Minibinder replacements against Oenococcus oeni ferredoxin--NADP reductase

The target was ferredoxin--NADP reductase from Oenococcus oeni, a flavoenzyme of the family that passes electrons between ferredoxin and NADP(H).

Target sequence, possibly a single domain of the protein: MDNEIFDIAIIGAGPAGLFAQFYAGLRELKTALIEATPRIGGQITALYPEKTILDVAGFLGISGRDLVNELKLQTDLVDSKTFLNSEVTNLKKIASHFEIEINHHASFLAKSVIIASGNGSFSPRKIDVPGSSEAEQSGMLTYLLPGLSEVADKDFAVVGGGNTAVDYAVELIDHDCHVSLIHRRDNFRAMESSVTKLKNSRRTNFLTPMKITGLSPKKEKLEIELQSVPDGAVKRVSVDRLIGGFGFTASSRTINQWEEFPEQFNQGFLTNEAQMTSIAGIFAIGDASIYPGKSDLIATAFGEAPTAINQAVNYFDPDRGGPQHSTSLNKKEVFKHDRIKSRYNS

The site included the target's helical residues Q43 and L47, strand residues F122 and F248 to S251, and the segments around N163, R189, N266, D287 and D296. The binder was an 81-residue minibinder.

Starting sequence: SEKVTIRIEGDSPEALEKALYEILERALELGGEVYIEYEGNELTIEVEGLPKEALERIKELAEKIARETGVKVKIRIKEEK

The predicted pose of the binder on its target:
């Protein structure tokens, strides 16, 4: 419950949105970063986490996962709010502000909006069996890894047969979990080295070929009903958590149902040199924007983000002044970061 | 309803990413729902929620990408009831 008005609402926590959040923090703006999925990183962490990216300035090659981690470290230096699991379901102009509706019921206000989400949302593909909704509401069924700091010796089940499920299982055994890996077939279509690692681990129990036919959350454990694919025999197992690893679905968001919906061209929002859309006070960056001469690169989005932030300030607070002030954090605060501290003190 | 399943295999991560981006962008433009997973060195894309004619255009796009980049594709249109 918040009567607070944000200076800028940033929609989408991919690389463009993360950098915009950081830069806005350097300008000492009050920002909300809004992400529909449970995790930051957008398309890059969902689809390309291990891909080496060669064309991000300042890095001699960096994986998608590592790039997002570096951007997260930057945002940690600034005071900002991040709202995960938060789909923007409507955008409405109210007087001089924008009302941002989240998940069809919650809302808050911002003086300006930056659209940094691409053409679609990426969400995990979900299981649909008796009891799956209740299991998910209880938190015992999820589709992404939990925080791994306190999971040692817990019993997990992971269901799926591709890279997503196998990678989840590998990460869990690397953090001393016990993992039952459930799949409809005996063979997995995943990286051979990862499958071999699971087969060689005493912490892995293969429950194949089996399918899940029901879920029952109990007081402390989740009961999983399994059916053997060849003969239909029923088996029940009990685990602390079940993680679905079925890859991802992508679909168009309900963006085109917003009351304030800017003009589009070729699936991007048409912007001018200020990154402003056809609606004053609404900006677009990254894959969300299109203009003559646009290159769809992360490097381009990183240049667009400061432009959009500074022009948003000009829109809602023109007397604040431009970026003539230092964009550096206070030397004391920056100097305290371990990596920056070692570079300047050694 | 009908869906198209496209399995793309190639030695180049860049070629697989380009194929994914182009197919995904077109399918979302048409209003489809897209399932995506890497299975070993193979990229699986399933597109559904589109009329048969649109699924054929997605198939044609995948075939064009295969010719242009040299990736191997296997494409199947399947009715699900």
């Amino acid at each position: 419950m918040d009567n607070e008005i944000f200076d800028i609402a940033i929609i989408g926590a991919g690389p463009a949105g993360l950098f915009a959040q950081f830069y806005a923090g350097l300008r000492e703006l009050k920002t909300a970063l809004i992400e529909a999925t449970p995790r930051i990183g957008g398309q890059i962490t969902a689809l390309y986490p291990e891909k080496t990216i060669l064309d991000v300035a300042g890095f001699l090659g960096i994986s998608g996962r590592d790039l997002v981690n570096e951007l997260k470290l930057q945002t940690d230096l600034v005071d900002s709010k991040t709202f995960l699991n938060s789909e923007v379901t409507n955008l409405k102009k109210i007087a001089s502000h924008f009302e941002i509706e989240i998940n069809h019921h919650a809302s808050f206000l911002a003086k300006s909006v930056i659209i940094a989400s691409g053409n679609g949302s990426f969400s995990p593909r979900k299981i649909d069996v008796p009891g799956s909704s209740e299991a998910e509401q209880s938190g015992m069924l999820t589709y992404l890894l939990p925080g791994l700091s306190e999971v040692a010796d817990k019993d997990f089940a992971v269901v799926g047969g591709g890279n997503t499920a196998v990678d989840y299982a590998v990460e869990l055994i690397d953090h001393d979990c016990h993992v039952s890996l459930i799949h409809r077939r005996d063979n997995f279509r995943a990286m051979e080295s990862s499958v071999t690692k699971l087969k060689n681990s005493r912490r892995t129990n293969f429950l194949t070929p089996m399918k899940i036919t029901g879920l029952s959350p109990k007081k402390e454990k989740l009961e999983i009903e399994l059916q053997s694919v060849p003969d239909g025999a029923v088996k029940r197992v009990s685990v602390d958590r079940l993680i679905g690893g079925f890859g991802f679905t992508a679909s168009s968001r309900t963006i085109n149902q917003w009351e304030e919906f800017p003009e589009q061209f070729n699936q991007g929002f048409l912007t001018n040199e200020a990154q402003m859309t056809s609606i004053a006070g609404i900006f677009a960056i990254g894959d969300a924007s299109i203009y003559p001469g646009k290159s769809d690169l992360i490097a381009t989005a990183f240049g667009e983000a400061p432009t959009a932030i500074n022009q948003a300030v000009n829109y809602f607070d023109p007397d604040r002044g431009g970026p003539q002030h230092s964009t550096s954090l206070n030397k004391k605060e920056v100097f305290k970061h371990d990596r920056i501290k070692s570079r300047y003190n050694s | 309803s009908e869906k198209v399943t496209i399995r793309i295999e190639g030695d180049s991560p860049e070629a697989l990413e380009k194929a994914l981006y182009e197919i995904l962008e077109r399918a979302l433009e048409l209003g489809g729902e897209v399932y995506i997973e890497y299975e070993g060195n193979e990229l699986t894309i399933e597109v559904e929620g589109l009329p048969k004619e649109a699924l054929e255009r997605i198939k044609e796009l995948a075939e064009k990408i295969a010719r242009e980049t040299g990736v191997k594709v296997k494409i199947r249109i399947k009715e699900e009831k």

Every structure, and every gain or loss in binding, was computed rather than measured. Each candidate was built on and compared with the best design so far, called the parent sequence. The starting design could not be placed reliably on the target.

The first candidate carried L28->W in helix 1 and Y38->W in strand 2, which left predicted binding as poor as before. Tryptophan offers a broad surface for burial, but the binder still had no dependable position, so there were no contacts to interpret. Neither replacement was kept.

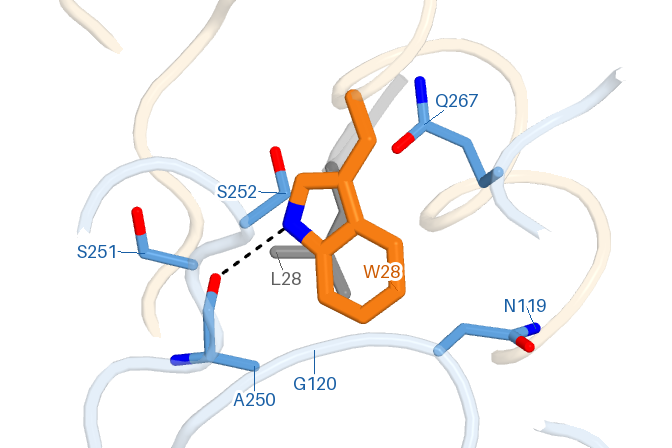
L28->W, with the old side chain in gray, the new one in orange, and target residues including A250, S251 and S252 in blue. Only one of the repeated predictions is pictured each time, with dashes for its possible hydrogen bonds; the discussion ignores those that don't recur across predictions.

The model suggested that E37->D with Y38->W left affinity where it was. Shortening the acidic side chain and enlarging its aromatic neighbor on strand 2 gave no credible complex, and the starting design remained the parent sequence.

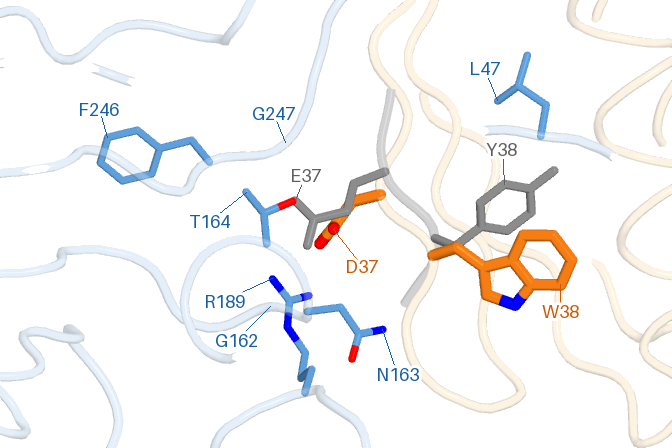
E37->D and Y38->W, shown with target residues including N163, T164 and R189.

Y21->W with Y38->W rendered the binder, by prediction, no more or less potent than the parent sequence. Both replacements exchanged one aromatic ring system for a larger one, and the binder's placement stayed uncertain. They were dropped.

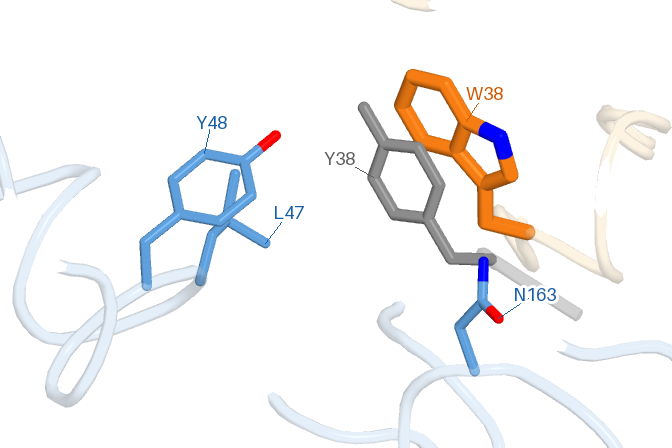
Y38->W, shown with target L47, Y48 and N163.

The E25->M, I36->F and A54->V candidate showed far better predicted binding. A defined complex appeared, in which the binder's F36, on strand 2, lay against target A46, L47, F122 and F248 and made a backbone-to-backbone hydrogen bond with F248. M25, on the binder's helix 1, only grazed target Q43 and L47, and V54, on its helix 2, made no lasting contact. A hydrophobic anchor on a strand paired with the target was a plausible source of the gain, although no replacement was tested alone. All three entered the parent sequence.

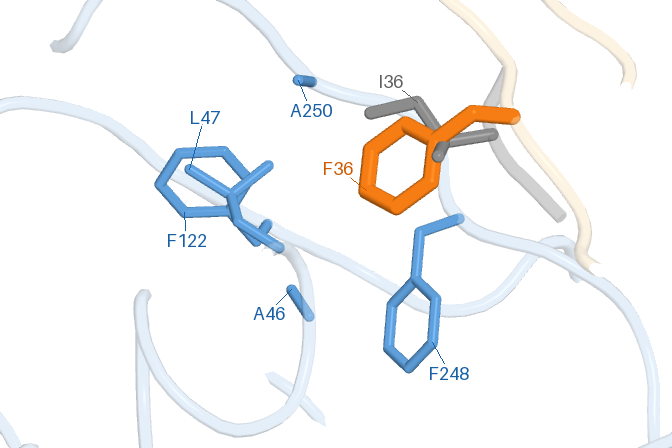
I36->F, shown with target A46, L47, F122, F248 and A250.

M25->R and G31->D, when placed in the parent sequence, shifted modelled binding sharply for the worse. The binder lost its defined position, even though its M25 had been only marginally involved and its loop residue G31 had no stable contact. A charge near the hydrophobic patch or the loss of a flexible glycine might have been responsible, but the contacts could not settle this. Both were discarded.

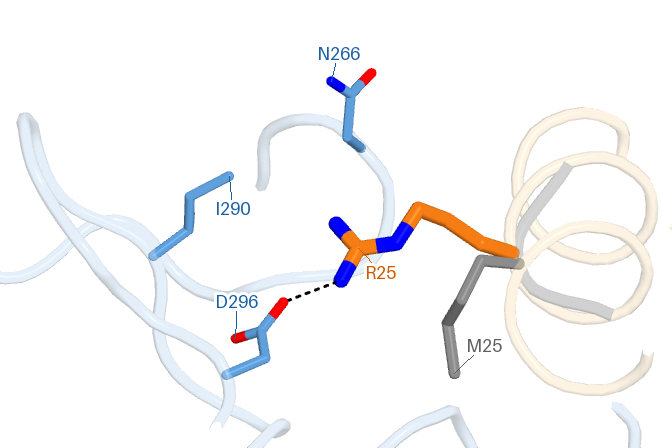
M25->R, with the old binder laid onto the new pose and target N266, I290 and D296 drawn.

Next came Y21->R, L24->V, M25->F and L28->V, all in helix 1, which together improved predicted binding. The binder shifted on the target. Its Y21 had brushed target L47, whereas R21 formed a salt bridge with target D287. F25 settled against target G120, F122 and Q267, a fuller engagement than methionine had managed. L24 had rested on target L47 and F122, while V24 met target A250; L28 had covered target A250 and S251, while V28 only skimmed A250. The smaller valines may have let the helix sit where the arginine and phenylalanine could reach their partners. All four were carried forward.

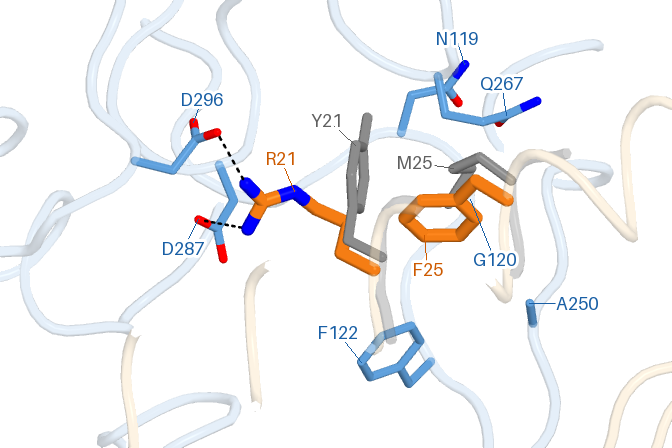
Y21->R and M25->F, with the old binder laid onto the new pose and target residues including G120, F122, Q267 and D287 drawn.

The model suggested that Y38->F with T69->L left affinity lower than before. The binder's F38 kept the backbone hydrogen bond to target N163, but its ring, now without a hydroxyl, moved from target K51 to L47 and Y48. The neighboring binder residue E37 lost its hydrogen bond and packing with target T164. Position 69, in helix 2, had no stable target contact in either form, and the cost could not be assigned to one replacement. The parent sequence was retained.

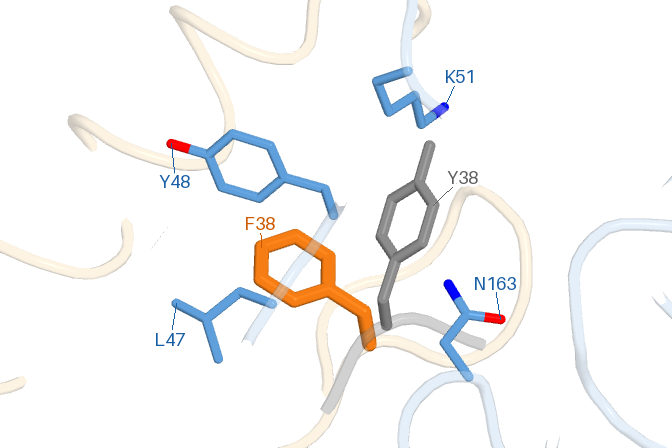
Y38->F, shown with target L47, Y48, K51 and N163.

Y38->F with T44->Y was expected to leave the binder about as potent as the parent sequence. Position 44, on strand 3, stayed out of the interface. F38 made the same contacts as in the previous candidate, and binder E37 again let go of target T164, so those changes alone did not explain the earlier decline. Either T69->L had been harmful, or new contacts here, from binder E14 and E17, compensated. Neither replacement was adopted.

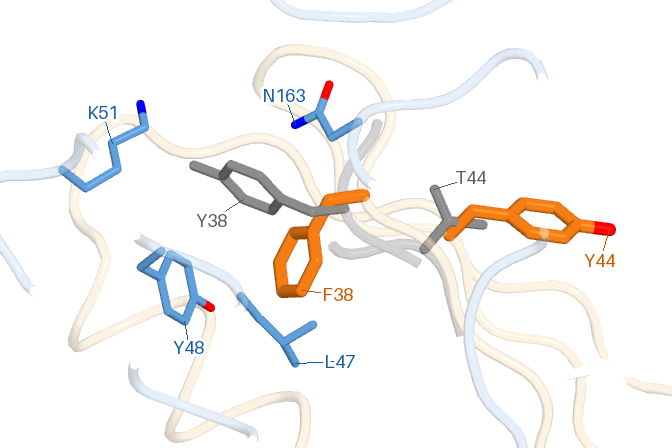
Y38->F and T44->Y, shown with target L47, Y48, K51 and N163.

The G10->A candidate showed essentially unchanged computed binding. The loop glycine had made no lasting contact, and alanine just reached target K51. Elsewhere, binder R21 traded its salt bridge with target D287 for a hydrogen bond to that residue's backbone, and binder R26 gained one to target N266. The added methyl appeared tolerated but was not kept.

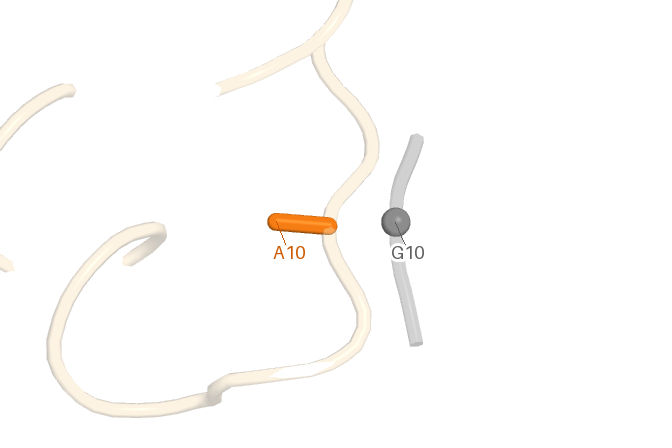
G10->A, with no target residue near enough to be drawn.

L16->M, E17->R and F36->L, when placed in the parent sequence, shifted predicted binding slightly for the better. On helix 1, M16 reached target L47 and Y48, where leucine had had no regular partner. E17 had sat close to the like-charged target D287, whereas R17 lay along target D296 and L297 and hydrogen-bonded to the D296 backbone. L36 gave up target T249 but preserved the packing with L47, F122 and F248 and the backbone bond to F248. Relief of charge repulsion and wider coverage of target L47 were reasonable explanations, though they could not be separated. This candidate became the parent sequence.

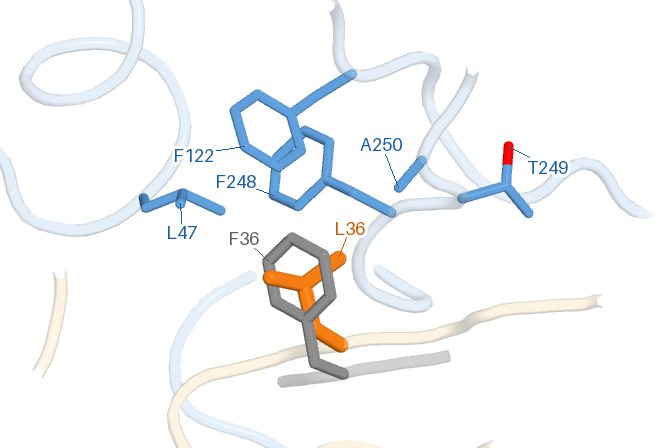
F36->L, shown with target L47, F122, F248, T249 and A250.

Then came V28->L alone, which worsened modelled binding. In this parent sequence, V28 fitted against target A250, S251 and S252, while leucine met only the first two. Binder R17 lost its hydrogen bond to the backbone of target D296, and binder R21 lost those to target N266 and D287. The longer side chain probably displaced the helix, at a cost that new packing by binder P13 did not repay. Valine stayed.

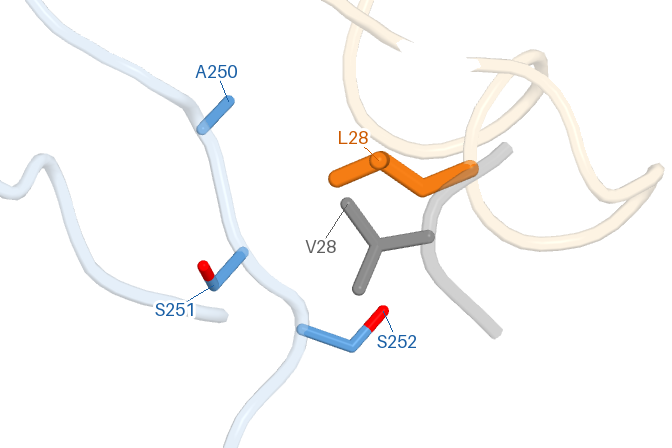
V28->L, shown with target A250, S251 and S252.

The model suggested that M16->V, R21->T and G40->Y left affinity far lower. R21 had hydrogen-bonded to the backbones of target N266, Q267 and D287 and formed a salt bridge with target D296; the short, neutral threonine retained only the packing with target N119. V16 kept target Y48 but lost L47. The loop residue G40 had used its backbone to bond with target N163 and R189, whereas Y40 leaned on target E50 instead. Each replacement removed an interaction, so any could have contributed, and none was kept.

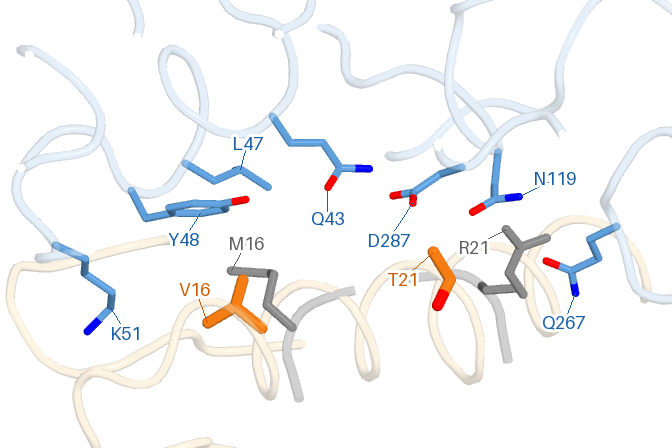
R21->T and M16->V, shown with target residues including L47, Y48, N119, Q267 and D287.

R21->W, V28->L and L36->W were predicted to render the binder far less potent than the parent sequence. No trustworthy complex remained. Tryptophan could not reproduce the charge and branching hydrogen bonds of R21, and at position 36 it may have been too bulky for a patch that had accepted phenylalanine and leucine. V28->L had already been unfavorable alone. The candidate was set aside.

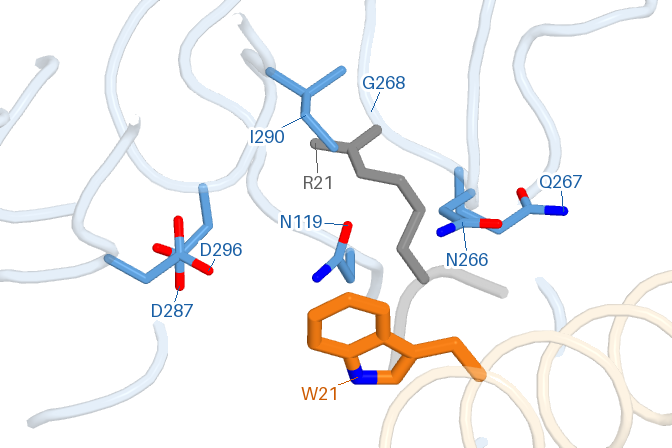
R21->W, shown with target residues including N266, Q267, D287 and D296.

The V24->L and V28->L candidate showed poorer predicted binding. L24 pressed against target F122 and A250, where valine had hardly reached A250, but L28 held only target S251. Binder L20 came away from target L47 and F122, and binder R21 lost its bond to the backbone of target D287. Extra bulk on this helix face again seemed to cost contacts further along it, although the share due to V24->L was unknown. Both valines were retained.

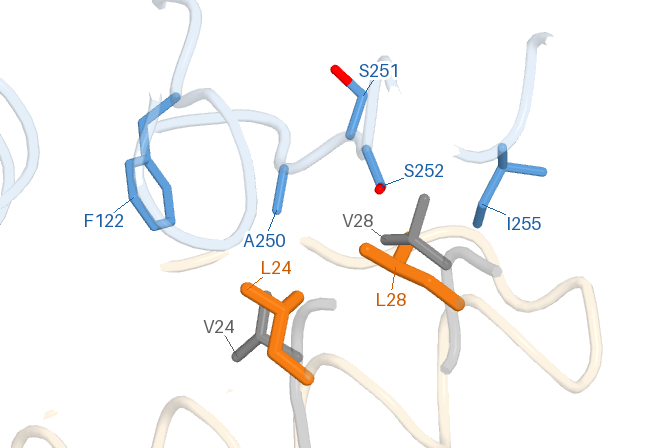
V28->L and V24->L, shown with target residues including F122, A250, S251 and S252.

F25->R and Y38->F, when placed in the parent sequence, shifted computed binding steeply downward. F25 had covered target N119, G120, F122 and A250. R25 stayed with N119 but left the others, hydrogen-bonding to target N119 and the backbones of N266 and Q267. Meanwhile, binder R21 lost its bond to target N266, and binder L20 lost target L47 and F122. F38 kept its backbone bond to target N163 and added packing with target L47 and Y48. Lost hydrophobic burial and competition between the arginines were likely causes, though a contribution from Y38->F could not be excluded. Neither replacement was kept.

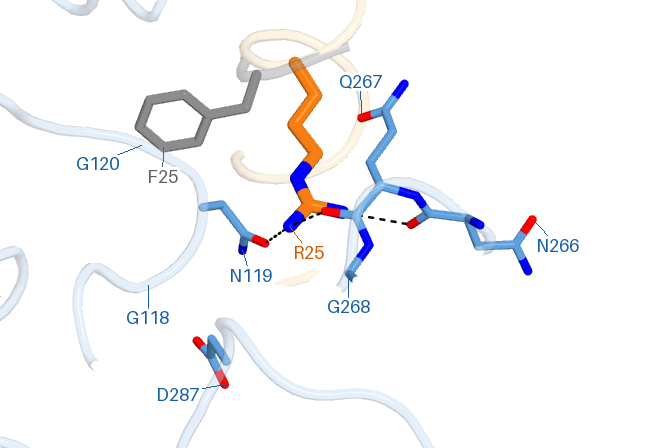
F25->R, shown with target residues including N119, G120, N266 and Q267.

The best design overall came from the L16->M, E17->R and F36->L candidate. Relative to the start, it carried L16->M, E17->R, Y21->R, L24->V, E25->F, L28->V, I36->L and A54->V. Its predicted binding was far better than the starting design's, and its interface was modelled with moderate confidence.

Final sequence: SEKVTIRIEGDSPEAMRKALREIVFRAVELGGEVYLEYEGNELTIEVEGLPKEVLERIKELAEKIARETGVKVKIRIKEEK

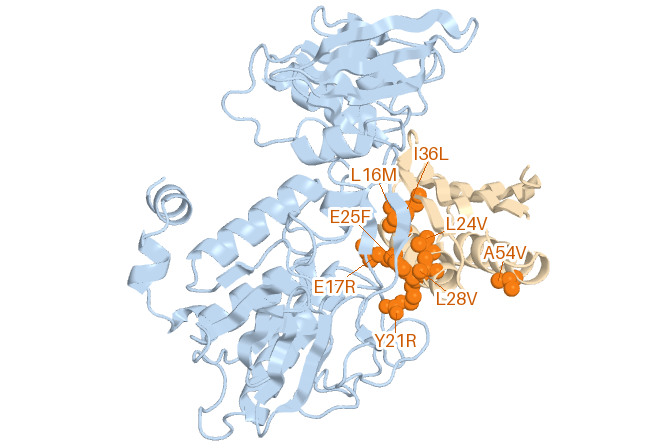
The whole final complex, with the target in pale blue, the binder in pale orange, and side chains that differ from the start as orange spheres.

The predictions favored a binder that engaged this target with both a strand and a helix. Along strand 2 and the following loop, the backbones of binder V34, L36, Y38 and G40 bonded to target A250, F248, N163 and R189, respectively. Position 36 suited leucine or phenylalanine against target L47, F122 and F248. On helix 1, the favored pattern was hydrophobic M16 and L20 over target L47, an aromatic F25 over target G120 and F122, compact valines at 24 and 28, and arginines at 17 and 21 facing the backbone and acidic groups around target D287 and D296.

The clearest thing to avoid in this pose was leucine at binder position 28, which lowered predicted binding on its own. On the weaker evidence of combined replacements, the predictions also argued against removing R21, putting arginine at 25 or tryptophan at 36, and giving up G40 for a bulky ring, and they showed no benefit from replacing Y38.